The antibody Fv in this study covered a mixed surface of helices, strands and loops on a polymerase nucleotidyl transferase domain-containing protein from Sulfobacillus. Arginines, acidic residues and hydrophobic side chains lay close together there. Every structure and outcome below is a model's prediction, untested at the bench.

Target sequence: MNSKSVEDRVVERIVTHFPAVERIILFGSHARKDARPDSDWDFLIIMPSEERTIRRGIVIRQVARIPGIPMDFLVRTPSEVQDGFPMMANDIVNEGKILYERPH

Starting antibody: VH: EVKLLESGGGLVQPGGSQKLSCAASGFTVRSSWMSWVRQAPGKGLEWIGEIIPDSGKTNYTPSLKDKFIISRDNAKNTLYLQMSKVRSEDTALYYCARETDVGFEYWGQGTTLTVSS VL: DIVMTQAAFSNPVTLGTSASISCRSSKSLLESDGSILLYWYLQKPGQSPQLLIYQLSNRFSGVPDRFSSSGSGTDFTLRISRVEAEDVGVYYCAQLAEDTATFGGGTKLEIK

The predicted pose of the binder on its target:
């Protein structure tokens, strides 16, 4: 039985398989600590990617999802965060919990 | 607020050329996956092609790749569709669309190109 | 290129009853993570297309729960329970699973 938290298990799997990941943020109800038992775990993954937007989550989900736990993975590139997602970035920054940030 | 506004339609002679514009606001075209989609009168939606974030590489429906050129002007935050050797079959309403994690989430209202004889 | 096939018309329905719209793909849309990259759009008369369903069965924000979608890797069905007058329009399935996007030909929902 794995005694690590959901957050720790997700971070470890993503960082191990994608060393270029820059940041992992938990947001939504689990970050606000008002989640119900069947609420989705919502993660934002900031990493370089050449994949089309709708496909980026496929490889992440294969690596990081935990059977029986509903999870959503949103993937953004650093340039997307910098250039054009102010509404999303504001909500995540205000409510989100930074789980991982790449060392410089 | 995300907005897309197409322009540059109108009447074009067969064999002519036309350039359509899609002015964007509320997001950055350079970092967005953008597409052009057309709809001939009484017909369905036809995906023309796309331009990829940052690199600006383009992909097209294979049967259309010799007719259309998709480009962008990042300083004006504007997407373009250049067409050449137009035929009556190119008469259509032309949409631009922005792809997000959920697919084509944002659409403009379209601009009509009419090719007359 | 993946071909998406739809009938041009649904069977006409009475308001308040259910409608079904079918779509077939020439190639499986199933991805390695178990997701199916199948999308449904509605174009109401005189309007731009609007997203209804993404990745097979997820309702887009603001879409009523009377809309649902299911299917296999190649055969897909959009169901509309309790059809309302505002549901009139043309319904398109689409694939975004490869380097090109492809729309079905569209199915017009008709009310008796």
């Amino acid at each position: 039985m794995n005694s690590k938290s959901v957050e720790d298990r997700v971070v470890e799997r993503i960082v191990t398989h994608f060393p270029a990941v820059e940041r992992i943020i938990l947001f939504g109800s689990h970050a606000r600590k008002d989640a119900r038992p069947d609420s989705d775990w919502d993660f934002l993954i900031i990493m370089p990617s050449e994949e089309r937007t709708i496909r980026r989550g496929i490889v992440i989900r294969q690596v990081a999802r935990i059977p029986g736990i509903p999870m959503d993975f949103l993937v953004r590139t650093p340039s997307e965060v910098q250039d054009g997602f102010p509404m999303m970035a504001n909500d995540i920054v205000n409510e989100g919990k930074i789980l991982y940030e790449r060392p410089h | 607020e995300v907005k897309l506004l197409e322009s540059g339609g109108g009447l074009v002679q067969p064999g002519g050329s036309q350039k359509l514009s899609c002015a964007a606001s509320g997001f950055t075209v350079r970092s967005s996956w953008m597409s052009w989609v057309r709809q001939a009168p009484g017909k369905g939606l036809e995906w023309i092609g796309e331009i990829i974030p940052d690199s600006g590489k383009t992909n097209y429906t294979p049967s259309l790749k010799d007719k259309f050129i998709i480009s962008r002007d990042n300083a004006k935050n504007t997407l373009y569709l250049q067409m050449s050797k137009v035929r009556s079959e190119d008469t259509a309403l032309y949409y631009c669309a922005r792809e997000t994690d959920v697919g084509f989430e944002y659409w403009g209202q379209g601009t009509t190109l009419t090719v007359s004889s | 290129d993946i071909v998406m096939t739809q009938a041009a018309f649904s069977n006409p329905v009475t308001l308040g009853t259910s409608a079904s719209i079918s779509c077939r793909s020439s190639k499986s849309l199933l991805e390695s993570d178990g997701s199916i990259l199948l999308y449904w759009y509605l174009q109401k008369p005189g309007q731009s297309p609007q997203l209804l369903i993404y990745q097979l069965s997820n309702r887009f924000s603001g879409v009523p729960d009377r809309f649902s979608s299911s299917g296999s890797g190649t055969d897909f069905t959009l169901r509309i329970s309790r059809v309302e007058a505002e549901d009139v329009g043309v319904y398109y399935c689409a694939q975004l699973a490869e380097d090109t996007a492809t729309f079905g030909g569209g199915t017009k929902l008709e009310i008796k």

Residues are numbered sequentially along each chain. Each round was compared with the parent sequence, the best design up to that point.

## Round 1: Two acids and a leucine

Heavy-chain Asp101Gly with light-chain Glu31Asp and Leu96Ile was predicted to weaken binding greatly. In the parent, Asp101 and Glu31 formed salt bridges with target Arg76 and Arg55, while Leu96 rested against target Ile54. Removing one acid and shortening the other may have undermined both bridges, but the variant had no reliable pose to check.

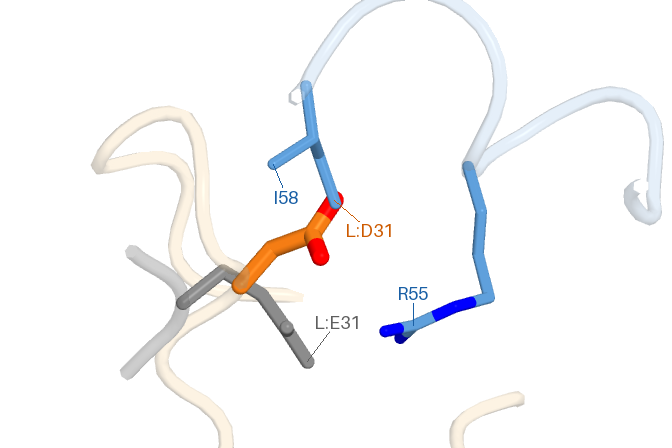
Light-chain Glu31Asp, overlaid on the parent's pose, near target Arg55 and Ile58, with the old side chain gray, the new one orange and the target blue. Only one of the repeated predictions is pictured each time, with dashes for its possible hydrogen bonds; the text goes by what most predictions agree on, which may be fewer bonds.

## Round 2: Larger side chains

Heavy-chain Ser31Arg and Asp54His with light-chain Gln55Trp came out behind in the prediction. Ser31 had lain against target Glu80, Asp54 had hydrogen-bonded to target Ser79, and Gln55 had grazed target Ile54. Crowding was possible, though this pose was also too uncertain to interpret.

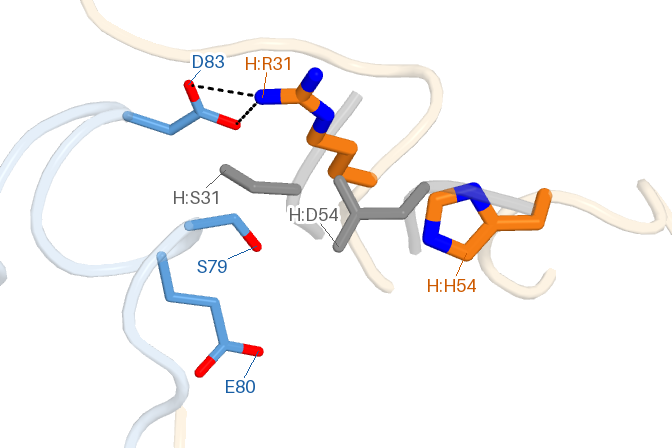
Heavy-chain Ser31Arg and Asp54His near target Ser79, Glu80 and Asp83.

## Round 3: Small polar residues

Heavy-chain Thr28Asn and Pro53Ser were predicted to strengthen binding. Asn28 kept threonine's contact with target Asp83. Ser53 offered a hydroxyl, which proline lacks, and hydrogen-bonded to target Glu80, while heavy-chain Asp54 gained a bond to target Thr77. These bonds plausibly helped, although neither substitution was tried alone. Both were carried forward.

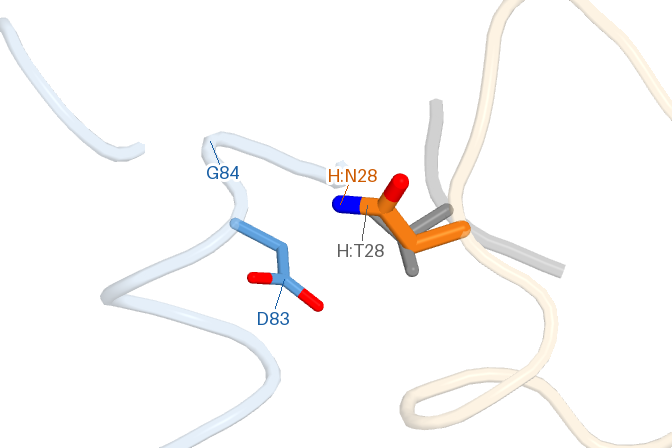
Heavy-chain Thr28Asn beside target Asp83 and Gly84.

## Round 4: Two tyrosines

With heavy-chain Arg30Tyr and Ser55Tyr, the antibody was expected to be a weaker binder. Arg30's salt bridge to target Asp83 disappeared, and Ser55's hydrogen bond to target Glu50 became simple packing. Neutral rings were probably poor replacements opposite these carboxylates.

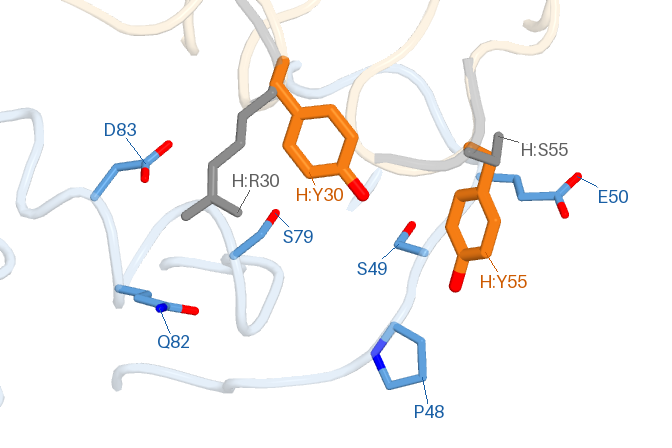
Heavy-chain Arg30Tyr and Ser55Tyr near target Glu50, Ser79 and Asp83.

## Round 5: Two serines and an aspartate

Heavy-chain Ser31Met, Asp54Thr and Ser55Gly were predicted to be harmful together. Thr54 preserved the hydrogen bonds to target Thr77 and Ser79. Met31, however, traded serine's contacts with target Glu80 and Asp83 for one with Pro86, and Gly55 lost the bond to target Glu50. Looser contact with this acidic area may explain the result.

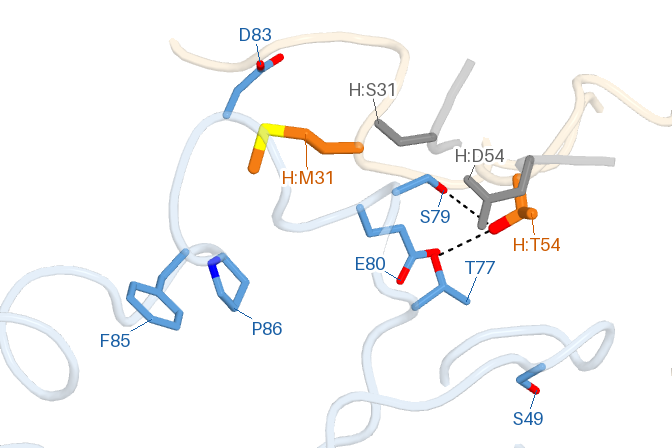
Heavy-chain Ser31Met and Asp54Thr near target Thr77, Ser79, Glu80, Asp83 and Pro86.

## Round 6: Keeping the charges

The variant carrying heavy-chain Asp54Glu and Arg98Lys was predicted to bind more weakly. The longer Glu54 bonded to target Ser79 but no longer to Thr77, and its neighboring serines lost their bonds to target Glu80 and Glu50. Neither residue at position 98 steadily touched the target. Even conservative substitutions could apparently disturb a hydrogen-bond network.

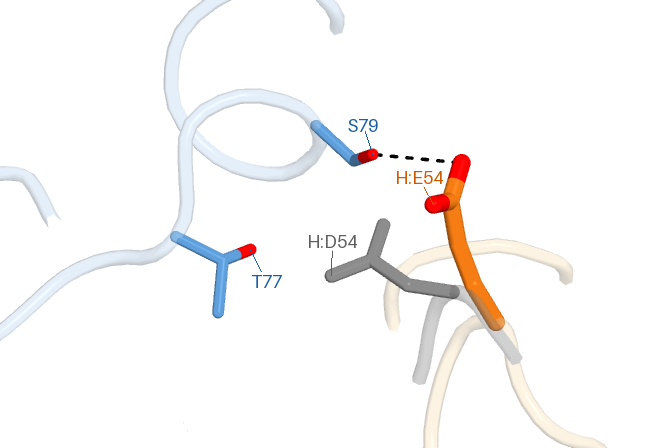
Heavy-chain Asp54Glu beside target Thr77 and Ser79.

## Round 7: Aromatic exchanges

The prediction put heavy-chain Trp33His, Ser53Tyr and Glu99Tyr behind the parent. Tryptophan had spanned target Glu50, Glu51 and Arg52, whereas the smaller histidine reached only Arg52. Tyr53 gave up the bond to target Glu80, and Tyr99 packed against target Arg52 and Ile54 without glutamate's salt bridge. The new packing seemingly did not repay those losses.

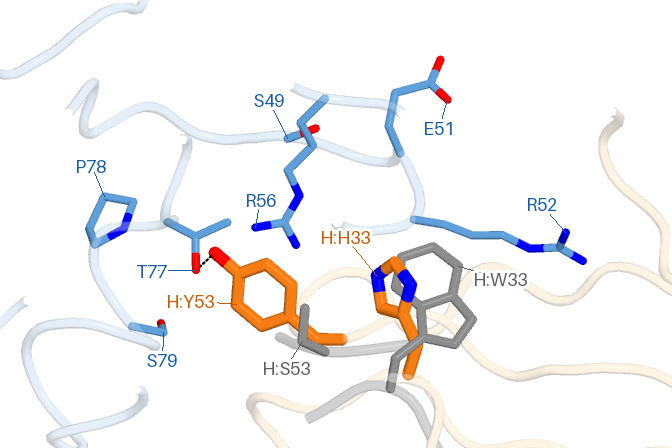
Heavy-chain Trp33His and Ser53Tyr near target Glu51, Arg52 and Thr77.

## Round 8: CDR-H2 and CDR-L3

Heavy-chain Ile52Thr and Ser53Pro with light-chain Glu98Gly were predicted to weaken binding. The heavy-chain pair lost their contacts with target Glu50 and Glu80. Gly98 removed a negative charge near target Glu51, but any relief from repulsion was apparently too small to compensate.

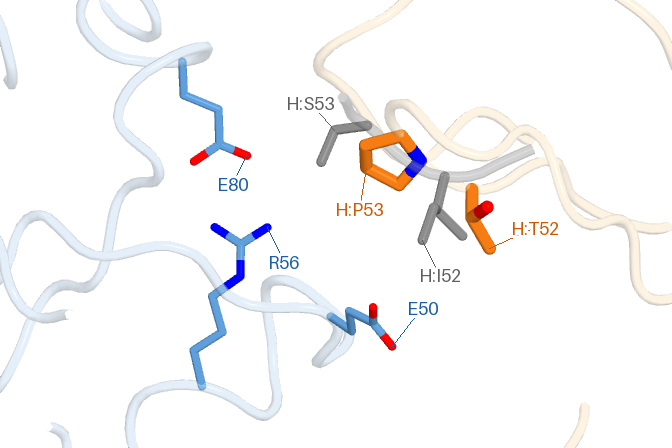
Heavy-chain Ser53Pro and Ile52Thr near target Glu50 and Glu80.

## Round 9: Three polar positions

Combining heavy-chain Asp54His and Thr100Ile with light-chain Ser32Gly was expected to give a much weaker binder. Ile100 found hydrophobic partners in target Phe85 and Met87. However, His54 lost the hydrogen bonds to target Thr77 and Ser79, and Gly32 lost a backbone bond to target Gln62. Losses on both chains may have outweighed the gain.

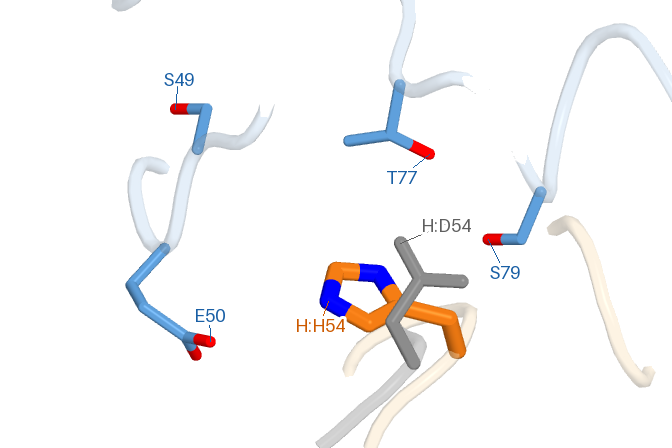
Heavy-chain Asp54His near target Thr77 and Ser79.

## Round 10: Acids facing arginines

Heavy-chain Glu99Asp with light-chain Glu31Met and Asp33Glu was predicted to be harmful. Asp99 kept the salt bridge to target Arg52 but stopped packing against it. Met31 still touched target Ile58 but could not pair with Arg55. New bridges joined Glu33 to target Arg61 and light-chain Asp99 to target Arg55, so adding salt bridges did not guarantee improvement.

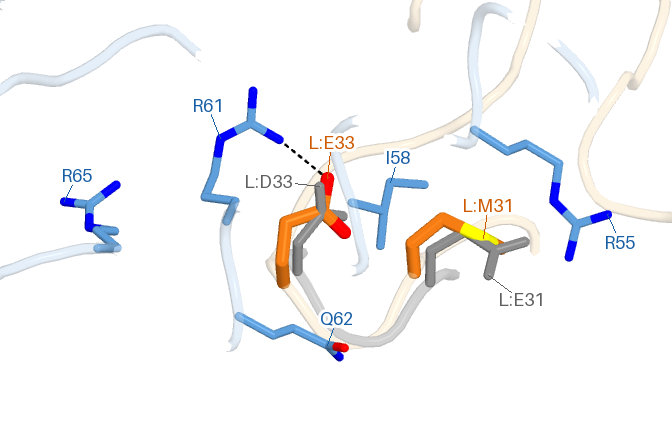
Light-chain Asp33Glu and Glu31Met near target Arg55, Ile58 and Arg61.

## Round 11: Two valines and a histidine

Heavy-chain Ile52Val and Asp54His with light-chain Gln55Val came out behind in the prediction. Val52 fell short of target Glu50, His54 again lacked aspartate's hydrogen bonds, and position 55 still only brushed target Ile54. Every replacement of heavy-chain Asp54 had fared badly, suggesting that its short carboxylate suited the site, though none was isolated.

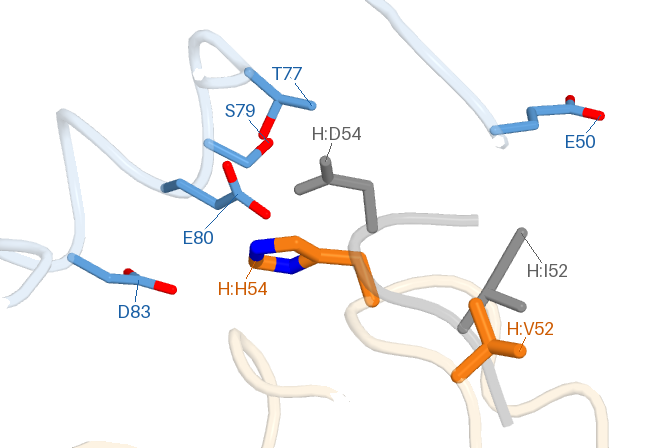
Heavy-chain Asp54His and Ile52Val near target Glu50, Thr77 and Ser79.

## Round 12: Both CDR3 loops

Heavy-chain Gly103Ala and light-chain Leu96Pro were predicted to be harmless, with no clear gain. Ala103, like glycine, only skimmed target Ile54. Pro96 retained leucine's packing against target Arg52 and Ile54 and added a backbone bond to Arg55. Preserved packing may explain the tolerance, but the parent was kept.

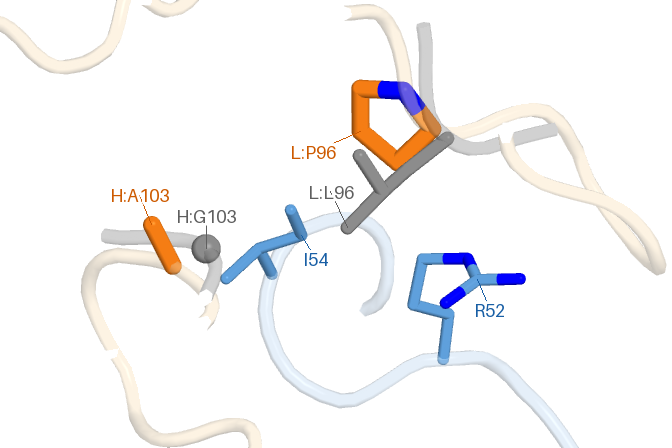
Light-chain Leu96Pro and heavy-chain Gly103Ala near target Arg52 and Ile54.

## Round 13: Two serines and a lysine

Predicted binding was essentially unchanged by heavy-chain Ser31Val and Lys57Ser with light-chain Ser32Gln. Val31 lost serine's hydrogen bond but packed against target Ser79, Glu80 and Asp83. Gln32 likewise exchanged a bond to target Gln62 for packing against it and Ile58, while Lys57 had had little contact to lose. These trades apparently balanced, and the parent stayed.

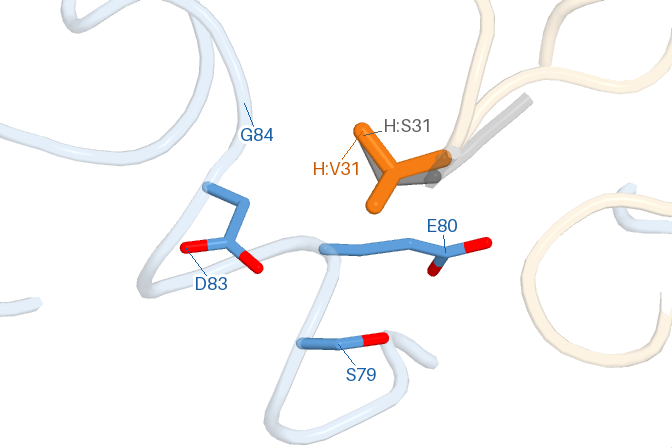
Heavy-chain Ser31Val beside target Ser79, Glu80 and Asp83.

## Round 14: A glycine and an aspartate

With heavy-chain Ser31Gly and light-chain Thr100Asp, the design was predicted to bind more weakly. Gly31 made only faint contact with target Glu80 and Asp83, and Asp100 remained marginal to target Arg52, forming no salt bridge. Together with the arginine, methionine and valine variants, this suggested that heavy-chain position 31 preferred a compact side chain.

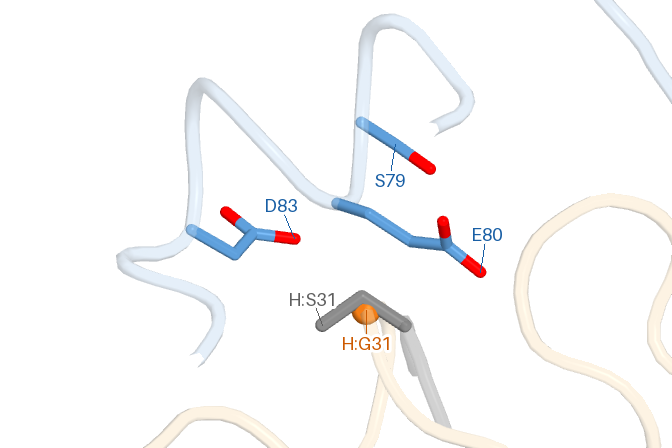
Heavy-chain Ser31Gly beside target Ser79, Glu80 and Asp83.

## Round 15: Both CDR1 loops

Heavy-chain Arg30Ser with light-chain Glu31Asp and Ser35Gln fell far behind in the prediction. Ser30 lost the salt bridge to target Asp83, Asp31 lost the one to target Arg55, and Gln35 made no lasting contact. Aspartate has glutamate's charge but is one carbon shorter, so reach probably mattered as well as charge.

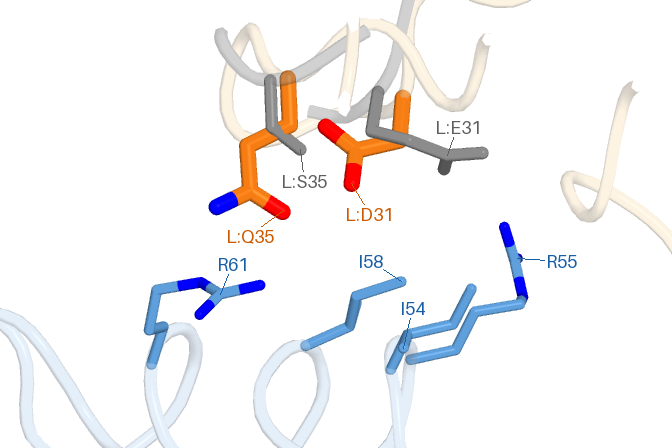
Light-chain Glu31Asp and Ser35Gln near target Arg55, Ile58 and Arg61, with the parent overlaid on the variant's pose.

## Round 16: A valine and two rings

Heavy-chain Arg98Val and Val102Tyr with light-chain Leu96Phe were expected to make a stronger binder. Unlike arginine, Val98 packed against target Phe85, joined by heavy-chain Val2, Phe27 and Thr100. Phe96 kept leucine's contacts and added a backbone bond to target Arg55, as proline had without benefit. Tyr102 had no steady target contact. The hydrophobic cluster was a plausible source of the gain, though credit could not be divided. All three substitutions entered the parent sequence.

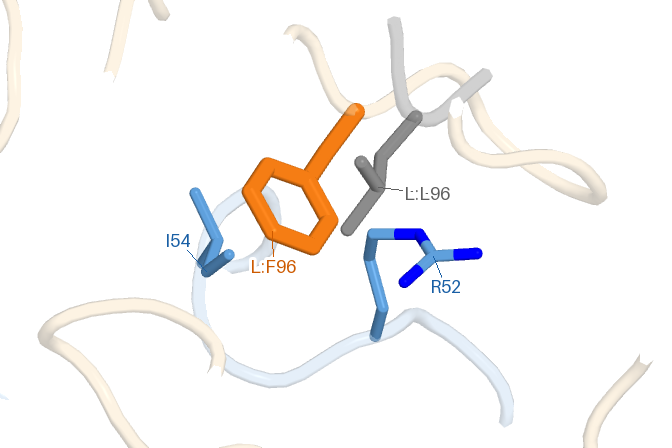
Light-chain Leu96Phe against target Arg52 and Ile54.

## Round 17: Along CDR-H3

Heavy-chain Asp101Pro, Gly103Phe and Tyr106Leu were predicted to weaken binding sharply. Pro101 could not keep the salt bridge to target Arg76, Leu106 lost tyrosine's contact with target Phe85, and Phe103 gained no real purchase on target Ile54. As in round 1, a large decline accompanied removal of the acid at position 101, suggesting that its charge mattered.

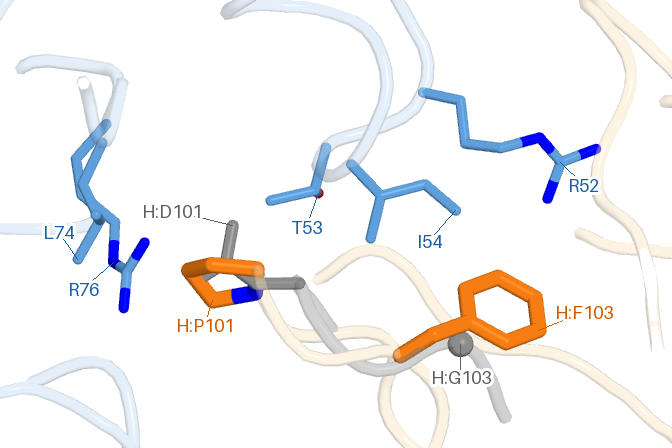
Heavy-chain Asp101Pro and Gly103Phe near target Ile54, Leu74 and Arg76.

## Round 18: One longer, two shorter

The variant with heavy-chain Ser55Gly and Asp101Glu and light-chain Tyr39Val was predicted to bind more tightly. Glu101 kept the bridge to target Arg76, added packing against Thr53 and Leu74, and hydrogen-bonded to the Val75 backbone. Gly55 surrendered only a faint contact, while Val39 largely withdrew from target Ile54. Heavy-chain Val2 and Phe27 shifted from target Phe85 to Met87. Glutamate's reach was a likely, though not isolated, explanation, and all three substitutions were kept.

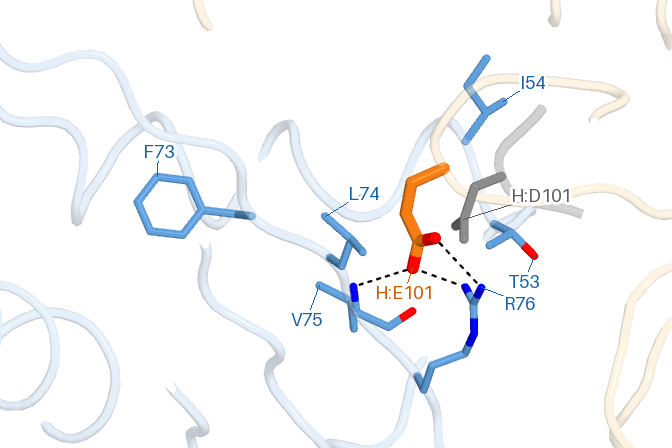
Heavy-chain Asp101Glu among target Thr53, Leu74, Val75 and Arg76.

## The resulting antibody

The round 18 design was the best overall, with a confidently modelled interface, and was predicted to bind far more tightly than the starting antibody. It carried heavy-chain Thr28Asn, Pro53Ser, Ser55Gly, Arg98Val, Asp101Glu and Val102Tyr, plus light-chain Tyr39Val and Leu96Phe.

Final sequence: VH: EVKLLESGGGLVQPGGSQKLSCAASGFNVRSSWMSWVRQAPGKGLEWIGEIISDGGKTNYTPSLKDKFIISRDNAKNTLYLQMSKVRSEDTALYYCAVETEYGFEYWGQGTTLTVSS VL: DIVMTQAAFSNPVTLGTSASISCRSSKSLLESDGSILLVWYLQKPGQSPQLLIYQLSNRFSGVPDRFSSSGSGTDFTLRISRVEAEDVGVYYCAQFAEDTATFGGGTKLEIK

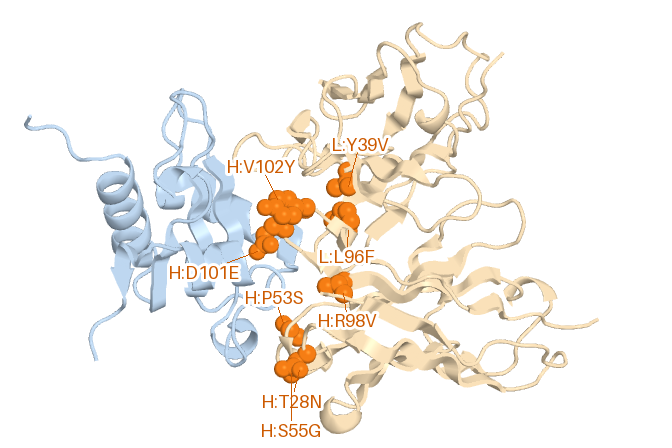
The final complex, with the target pale blue, the antibody pale orange and the substituted side chains as orange spheres.

The predictions favored acids with enough reach for the target's arginines: heavy-chain Glu99 for Arg52 (supported by heavy-chain Glu50), heavy-chain Glu101 for Arg76, and light-chain Glu31 for Arg55. Opposite target Thr77 to Asp83, they favored heavy-chain Arg30 and compact residues at 28, 31, 53 and 54, mostly able to hydrogen-bond. Favored packing came from heavy-chain Trp33 and light-chain Phe96 around target Arg52, and from heavy-chain Val2, Phe27, Val98 and Tyr106 around target Phe85 to Met87. Since substitutions always came in groups, these preferences were inferences. They argued against removing or shortening the paired charges, replacing heavy-chain Asp54, or putting bulky side chains where small polar ones met the target.